Tuning a nanobody against Paramecium maleylacetoacetate isomerase

Target, maleylacetoacetate isomerase from Paramecium: MSYTLYGFAMSSCTQRIRSILNYKKIPYTQVSVNFVKKEQLSEEYKKIHPRQIIPALVTPEGHSLIESVAIAEYLEEVHPEKPILPKNKIQRAQVRAIAEYINSSIQPFQHLGIQQYINSHSEKQLEWKDQWTHWNMLGISNLEKSISRTRGRFSVGDQLTLADILIYCQVDSAQTRFGLDFGQYHNIMNIYYNVNNIKEIEQSRGIYQKDFPK

Starting nanobody (VHH), numbered sequentially along the chain: QVQLQESGGGLVQPGGSLRLSCAASGRTYSDSAMGWFRQAPGKGREFVASIWIATGGTDYTDSVKGRFTISRDNAKNTMYLQMNNLKPEDTATYYCARIELVPFFSDIGLLDHWGQGTQVTVSS

All structures and outcomes here are computed by a structural model and have not been verified by measurement.

1. If S50V and F105Q were the only differences from the baseline, the best design so far, would binding remain the same? Prediction: no, it would decrease. S50 in CDR2 only grazes target V36, while F105 in CDR3 lies against target S12, R16, Q107 and Q170. Losing that broad ring may hurt, but the mutant cannot be placed reliably and neither replacement is isolated.

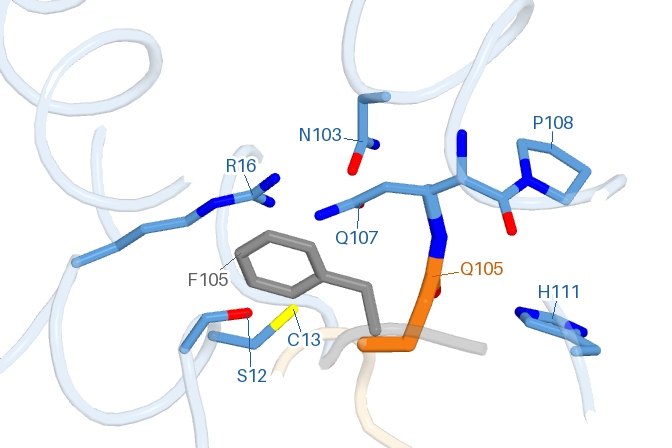
F105Q near target S12, R16 and Q107, with the old side chain gray, the new one orange and target residues blue. In every panel, a dashed line is a polar contact in that particular model; only those that persist from model to model count as bonds in the text.

2. Does R27N make a better or a worse binder? Prediction: neither; it stays comparable. R27 in CDR1 forms a salt bridge with target E127. The shorter, neutral asparagine holds no lasting contact, and binder F105 loses target Q170. This bridge appears dispensable, but with no gain the baseline stands.

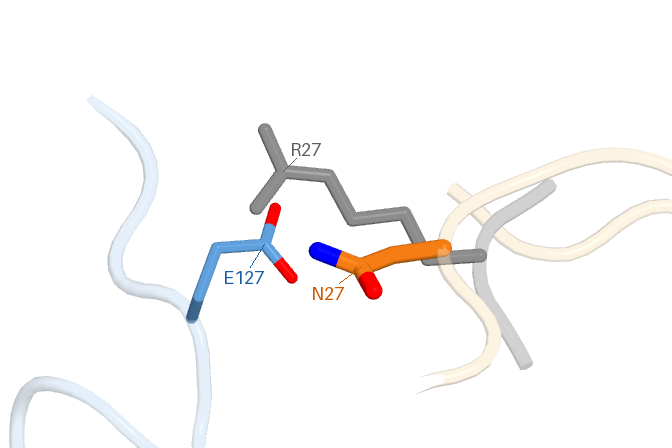
R27N beside target E127.

3. How does binding shift, if at all, with V102W and S106Y? Prediction: it shifts sharply downward. In CDR3, V102 rests on target W128 and S106 brushes target Q107. Two large rings may overcrowd the loop, though without a dependable pose that is a guess.

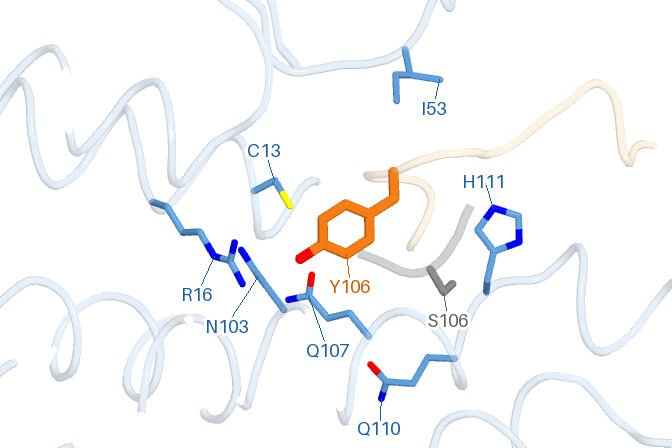
S106Y laid onto the baseline pose, near target I53, Q107 and H111.

4. What does D59S do to the interaction with the target? Prediction: it loosens it. D59 in CDR2 forms a salt bridge with target K37. The mutant's placement is uncertain, but serine has no charge to offer, which suggests that this pairing matters.

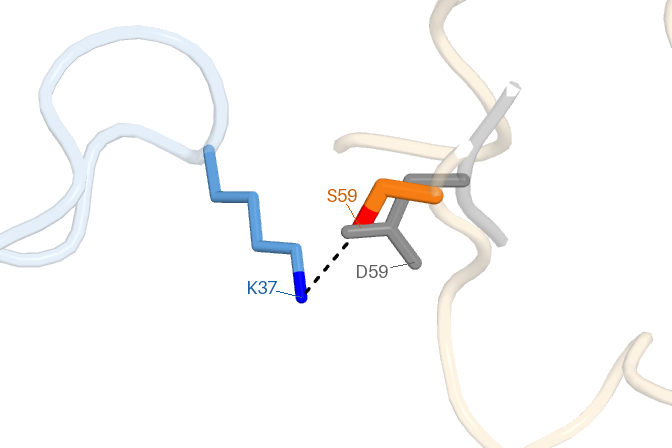
D59S beside target K37.

5. Imagine a mutant that differs from the baseline only by D112V. How would its affinity compare? Prediction: much lower affinity. D112 in CDR3 pairs with target K38, and the model finds no convincing pose once a hydrophobic valine takes its place. This second lysine also seems to need an acidic partner.

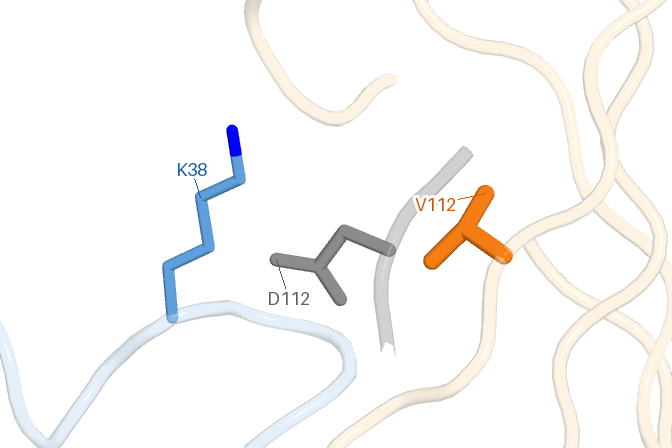
D112V beside target K38.

6. If L111N were the only change, would binding remain the same? Prediction: no, it would increase. L111 in CDR3 touches target L112 and Q116, while asparagine keeps only L112. The contacts do not explain the gain, though a polar side chain may suit a spot partly open to water. This mutant becomes the baseline.

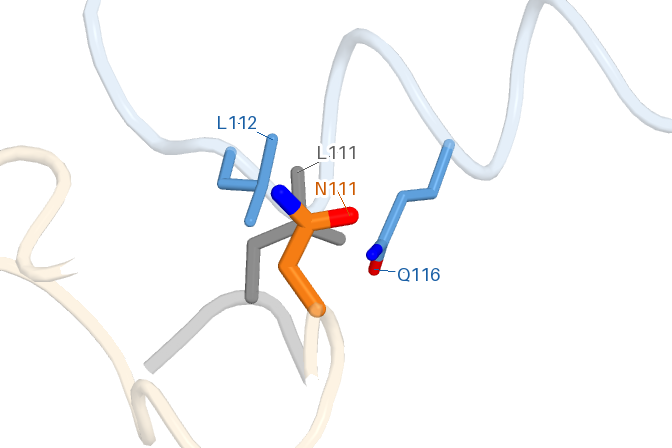
L111N near target L112 and Q116.

7. Do W52S and N111M together make a better or a worse binder? Prediction: a much worse binder. W52 in CDR2 spans target M10 and P213, a nonpolar surface that serine is too small to cover. Methionine meanwhile makes binder position 111 hydrophobic again, next to target L112. Either could be responsible, and no reliable pose emerges.

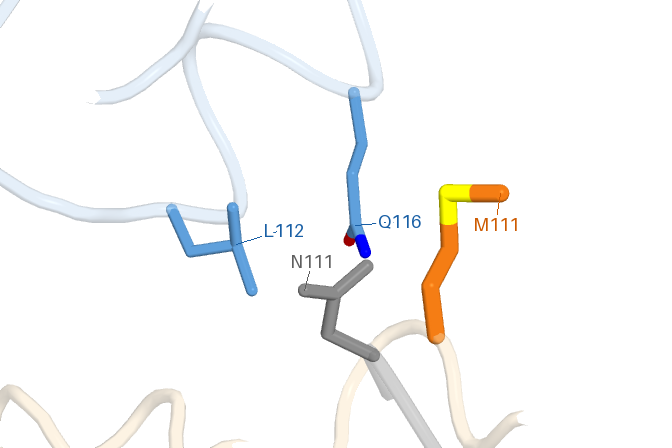
N111M laid onto the baseline pose, near target L112 and Q116.

8. Which way does binding move, if at all, with S50D and P103G? Prediction: steeply downward. P103 in CDR3 sits against the rings of target W128 and F178; glycine removes that surface and probably makes the loop floppier. Aspartate replaces a serine that skims the nonpolar target V36. Both could be costly, but the mutant's binding mode is unresolved.

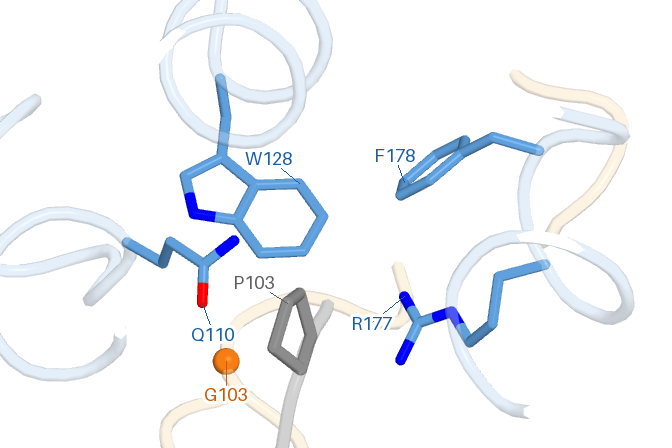
P103G near target W128, R177 and F178.

9. What does L101F do to the interaction? Prediction: it loosens it. L101 in CDR3 contacts target F8 and V36, and its backbone hydrogen-bonds to target R177. Phenylalanine keeps F8 and reaches M10 and F35, but gives up V36 and the hydrogen bond. Binder D31 and W52 gain packing, while P103 loses target F178. The larger ring may nudge the loop out of its best fit.

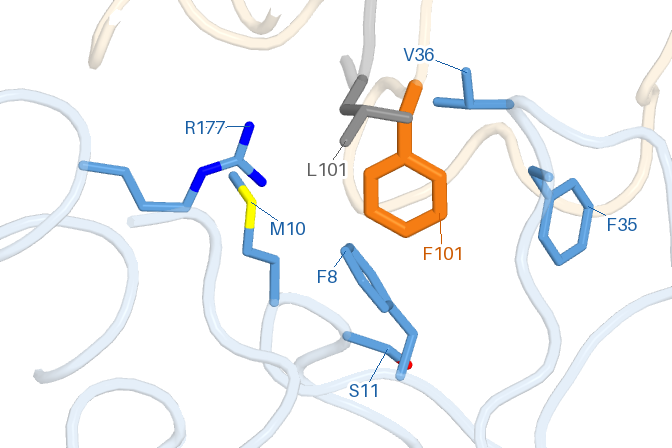
L101F among target F8, M10, F35, V36 and R177.

10. Picture the baseline with G57L alone. How would its affinity compare? Prediction: lower affinity. G57 in CDR2 lies at the fringe of target K214, and leucine only skims P213 and K214. Binder P103 picks up target W132, so the contacts offer no clear cause. The loop may need a backbone shape that glycine adopts more easily.

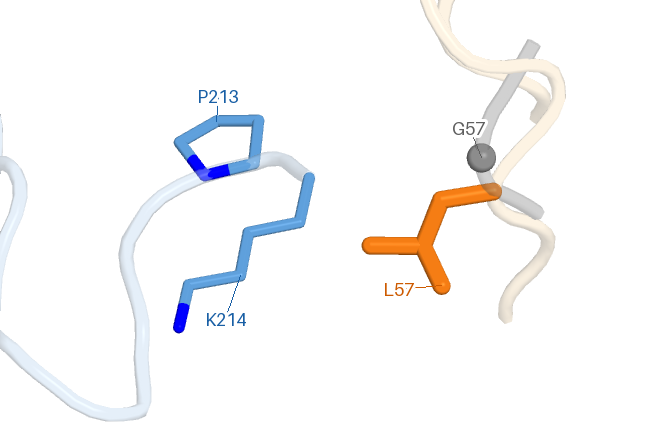
G57L near target P213 and K214.

11. If D31E and D59E were the only differences, would binding remain the same? Prediction: no, it would decrease. Both acids grow by one carbon. In CDR1, E31 keeps the contact with target M10 but loses aspartate's salt bridge to target R177. E59 keeps its bridge to target K37 and adds a hydrogen bond to target N34, and binder P103 gains target W132. The lost bridge is a possible cause, but the pair cannot be separated here.

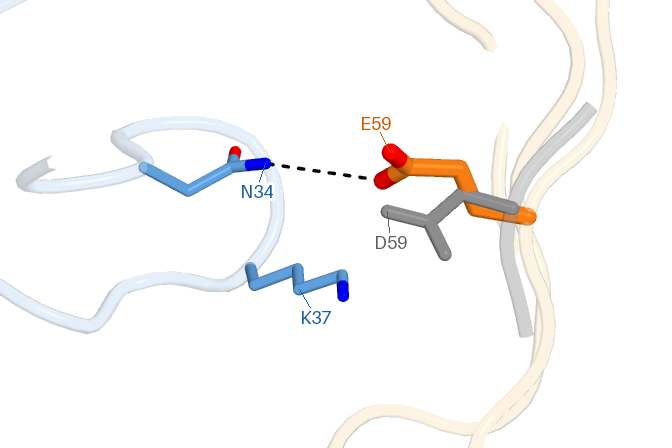
D59E near target N34 and K37.

12. Do T55F and L110T make a better or a worse binder? Prediction: a better binder. In CDR2, F55 gives up threonine's hydrogen bond to the backbone of target K214 but lies against both P213 and K214, while binder G57 gains a backbone hydrogen bond to K214. In CDR3, L110 has no lasting contact, whereas T110 touches target F35 and hydrogen-bonds to target K38. Binder Y29 and W52 also gain contacts, and P103 loses target F178. Either replacement could drive the gain, and both enter the baseline.

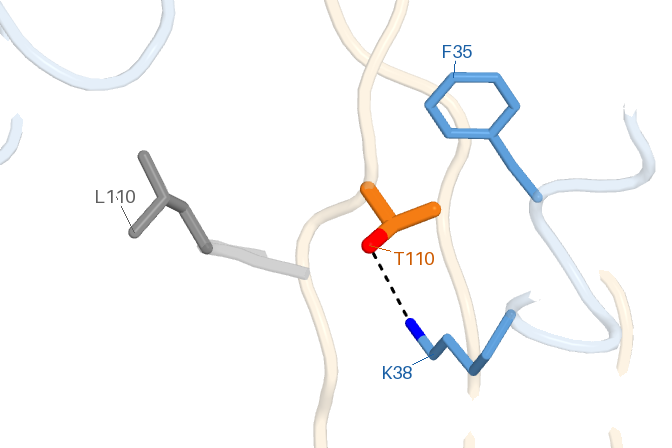
L110T near target F35 and K38, with the old binder laid onto the new pose.

13. How does binding shift, if at all, with Y29V and P103L? Prediction: it shifts far downward. Y29 in CDR1 rests on target K129, while valine finds no steady partner. P103 nestles against target Q110, W128 and W132, with a backbone hydrogen bond to target L112; leucine instead contacts target F35. Binder D107 also loses its hold on target S11, S12 and C13. This suggests that CDR3 rearranges without its proline, although Y29V may contribute.

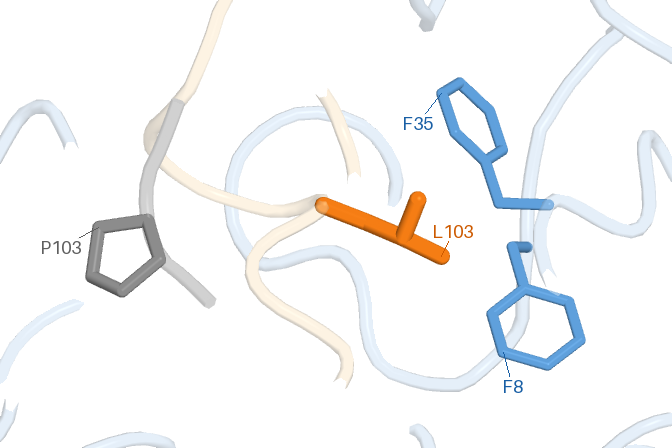
P103L near target F8 and F35, with the old binder laid onto the new pose.

14. What does G56F do to the interaction? Prediction: nothing notable; the interaction holds. Glycine and phenylalanine alike only graze target K214 from this CDR2 position. The ring seems to find room but no partner, and it is not kept.

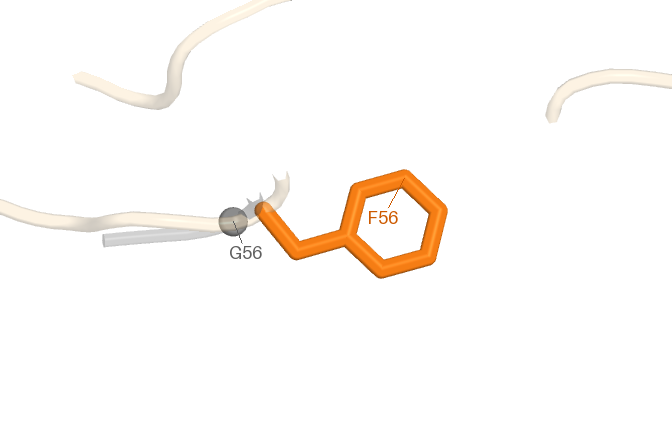
G56F, with no target residue close enough to be drawn.

15. Imagine D31E as the sole change. How would affinity compare? Prediction: roughly unchanged. This time glutamate keeps both the contact with target M10 and the salt bridge to target R177. Binder D107 takes over from L101 as a backbone partner of R177, P103 regains target F178, and Y29 loses target K129. Either acid seems to serve, and D31 stays. That casts suspicion on D59E in mutant 11, though the baseline was different then.

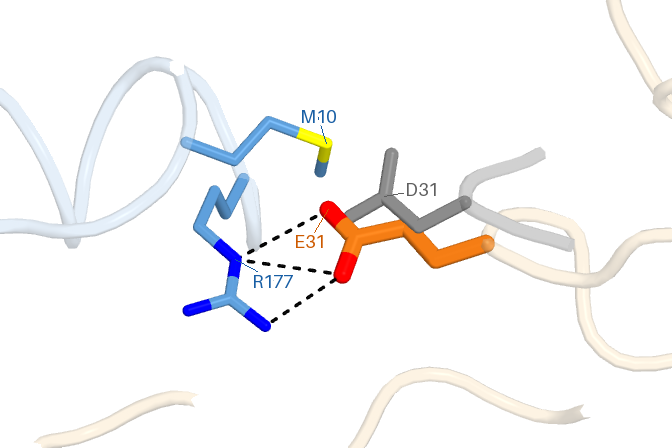
D31E beside target M10 and R177.

16. If F105Y were the only difference, would binding remain the same? Prediction: yes, about the same. F105 now leans on target H111, while tyrosine makes only glancing contact with target R51, I53 and H111. The added hydroxyl finds no steady hydrogen bond, and phenylalanine is retained.

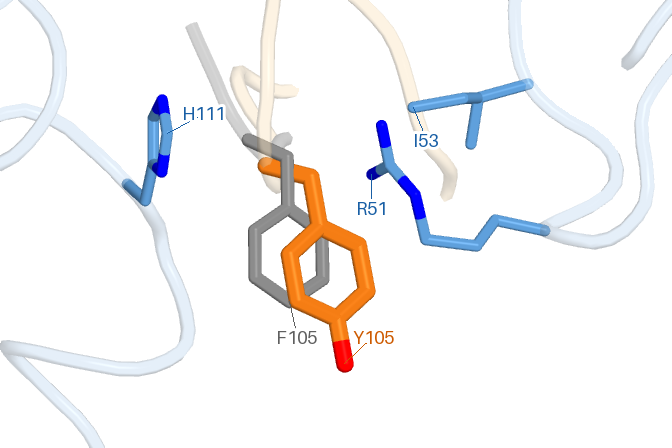
F105Y near target R51, I53 and H111.

17. Does S50Y make a better or a worse binder? Prediction: a better binder. Where serine hardly reaches target V36, tyrosine lies against both V36 and K37. Binder L101 also gains V36, while W52 loses it and F55 loses target P213. The ring plausibly fills a gap along the valine and the lysine's nonpolar stem, which the smaller valine and aspartate tried here could not do as well. S50Y is kept.

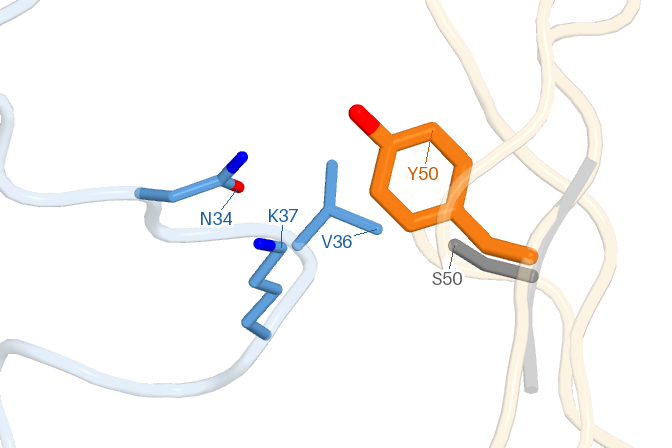
S50Y near target N34, V36 and K37.

The best design overall carries S50Y, T55F, L110T and L111N. It is predicted to bind far better than the starting nanobody, with a confidently modelled interface.

Final sequence: QVQLQESGGGLVQPGGSLRLSCAASGRTYSDSAMGWFRQAPGKGREFVAYIWIAFGGTDYTDSVKGRFTISRDNAKNTMYLQMNNLKPEDTATYYCARIELVPFFSDIGTNDHWGQGTQVTVSS

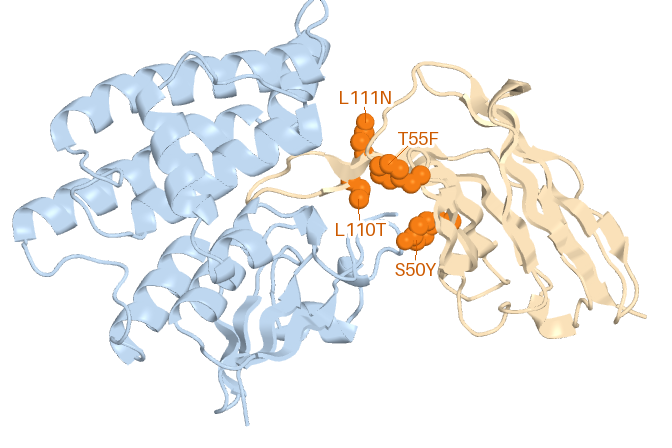
The final complex, with the target pale blue, the binder pale orange and the side chains that differ from the start as orange spheres.

What does this target want from a binder? The predictions favor acids facing its two adjacent lysines: binder D59 for K37 and D112 for K38. Target R177 accepts either acid at binder position 31. Around those charges, the predictions favor well-fitted nonpolar surface: binder Y50 on target V36 and K37, W52 on M10 and P213, and leucine at 101 on F8, M10 and V36. F55 at the target's C-terminus and T110 beside F35 and K38 are favored as a pair, and asparagine is preferred to leucine at binder position 111.

In CDR3, the predictions also favor keeping P103 against target W128 and W132, although it is only ever replaced alongside another residue. Binder D107 hydrogen-bonds to target S11, S12 and C13, and I108 contacts target M10, F35 and I54, but neither is tested by replacement.

The changes to avoid, on these predictions, are removing the charge at binder position 59 or 112, adding bulk at 57 or 101, and putting large rings at 102 and 106 together. The replacements tried at 27 and 56, like tyrosine at 105, are expected to make little difference.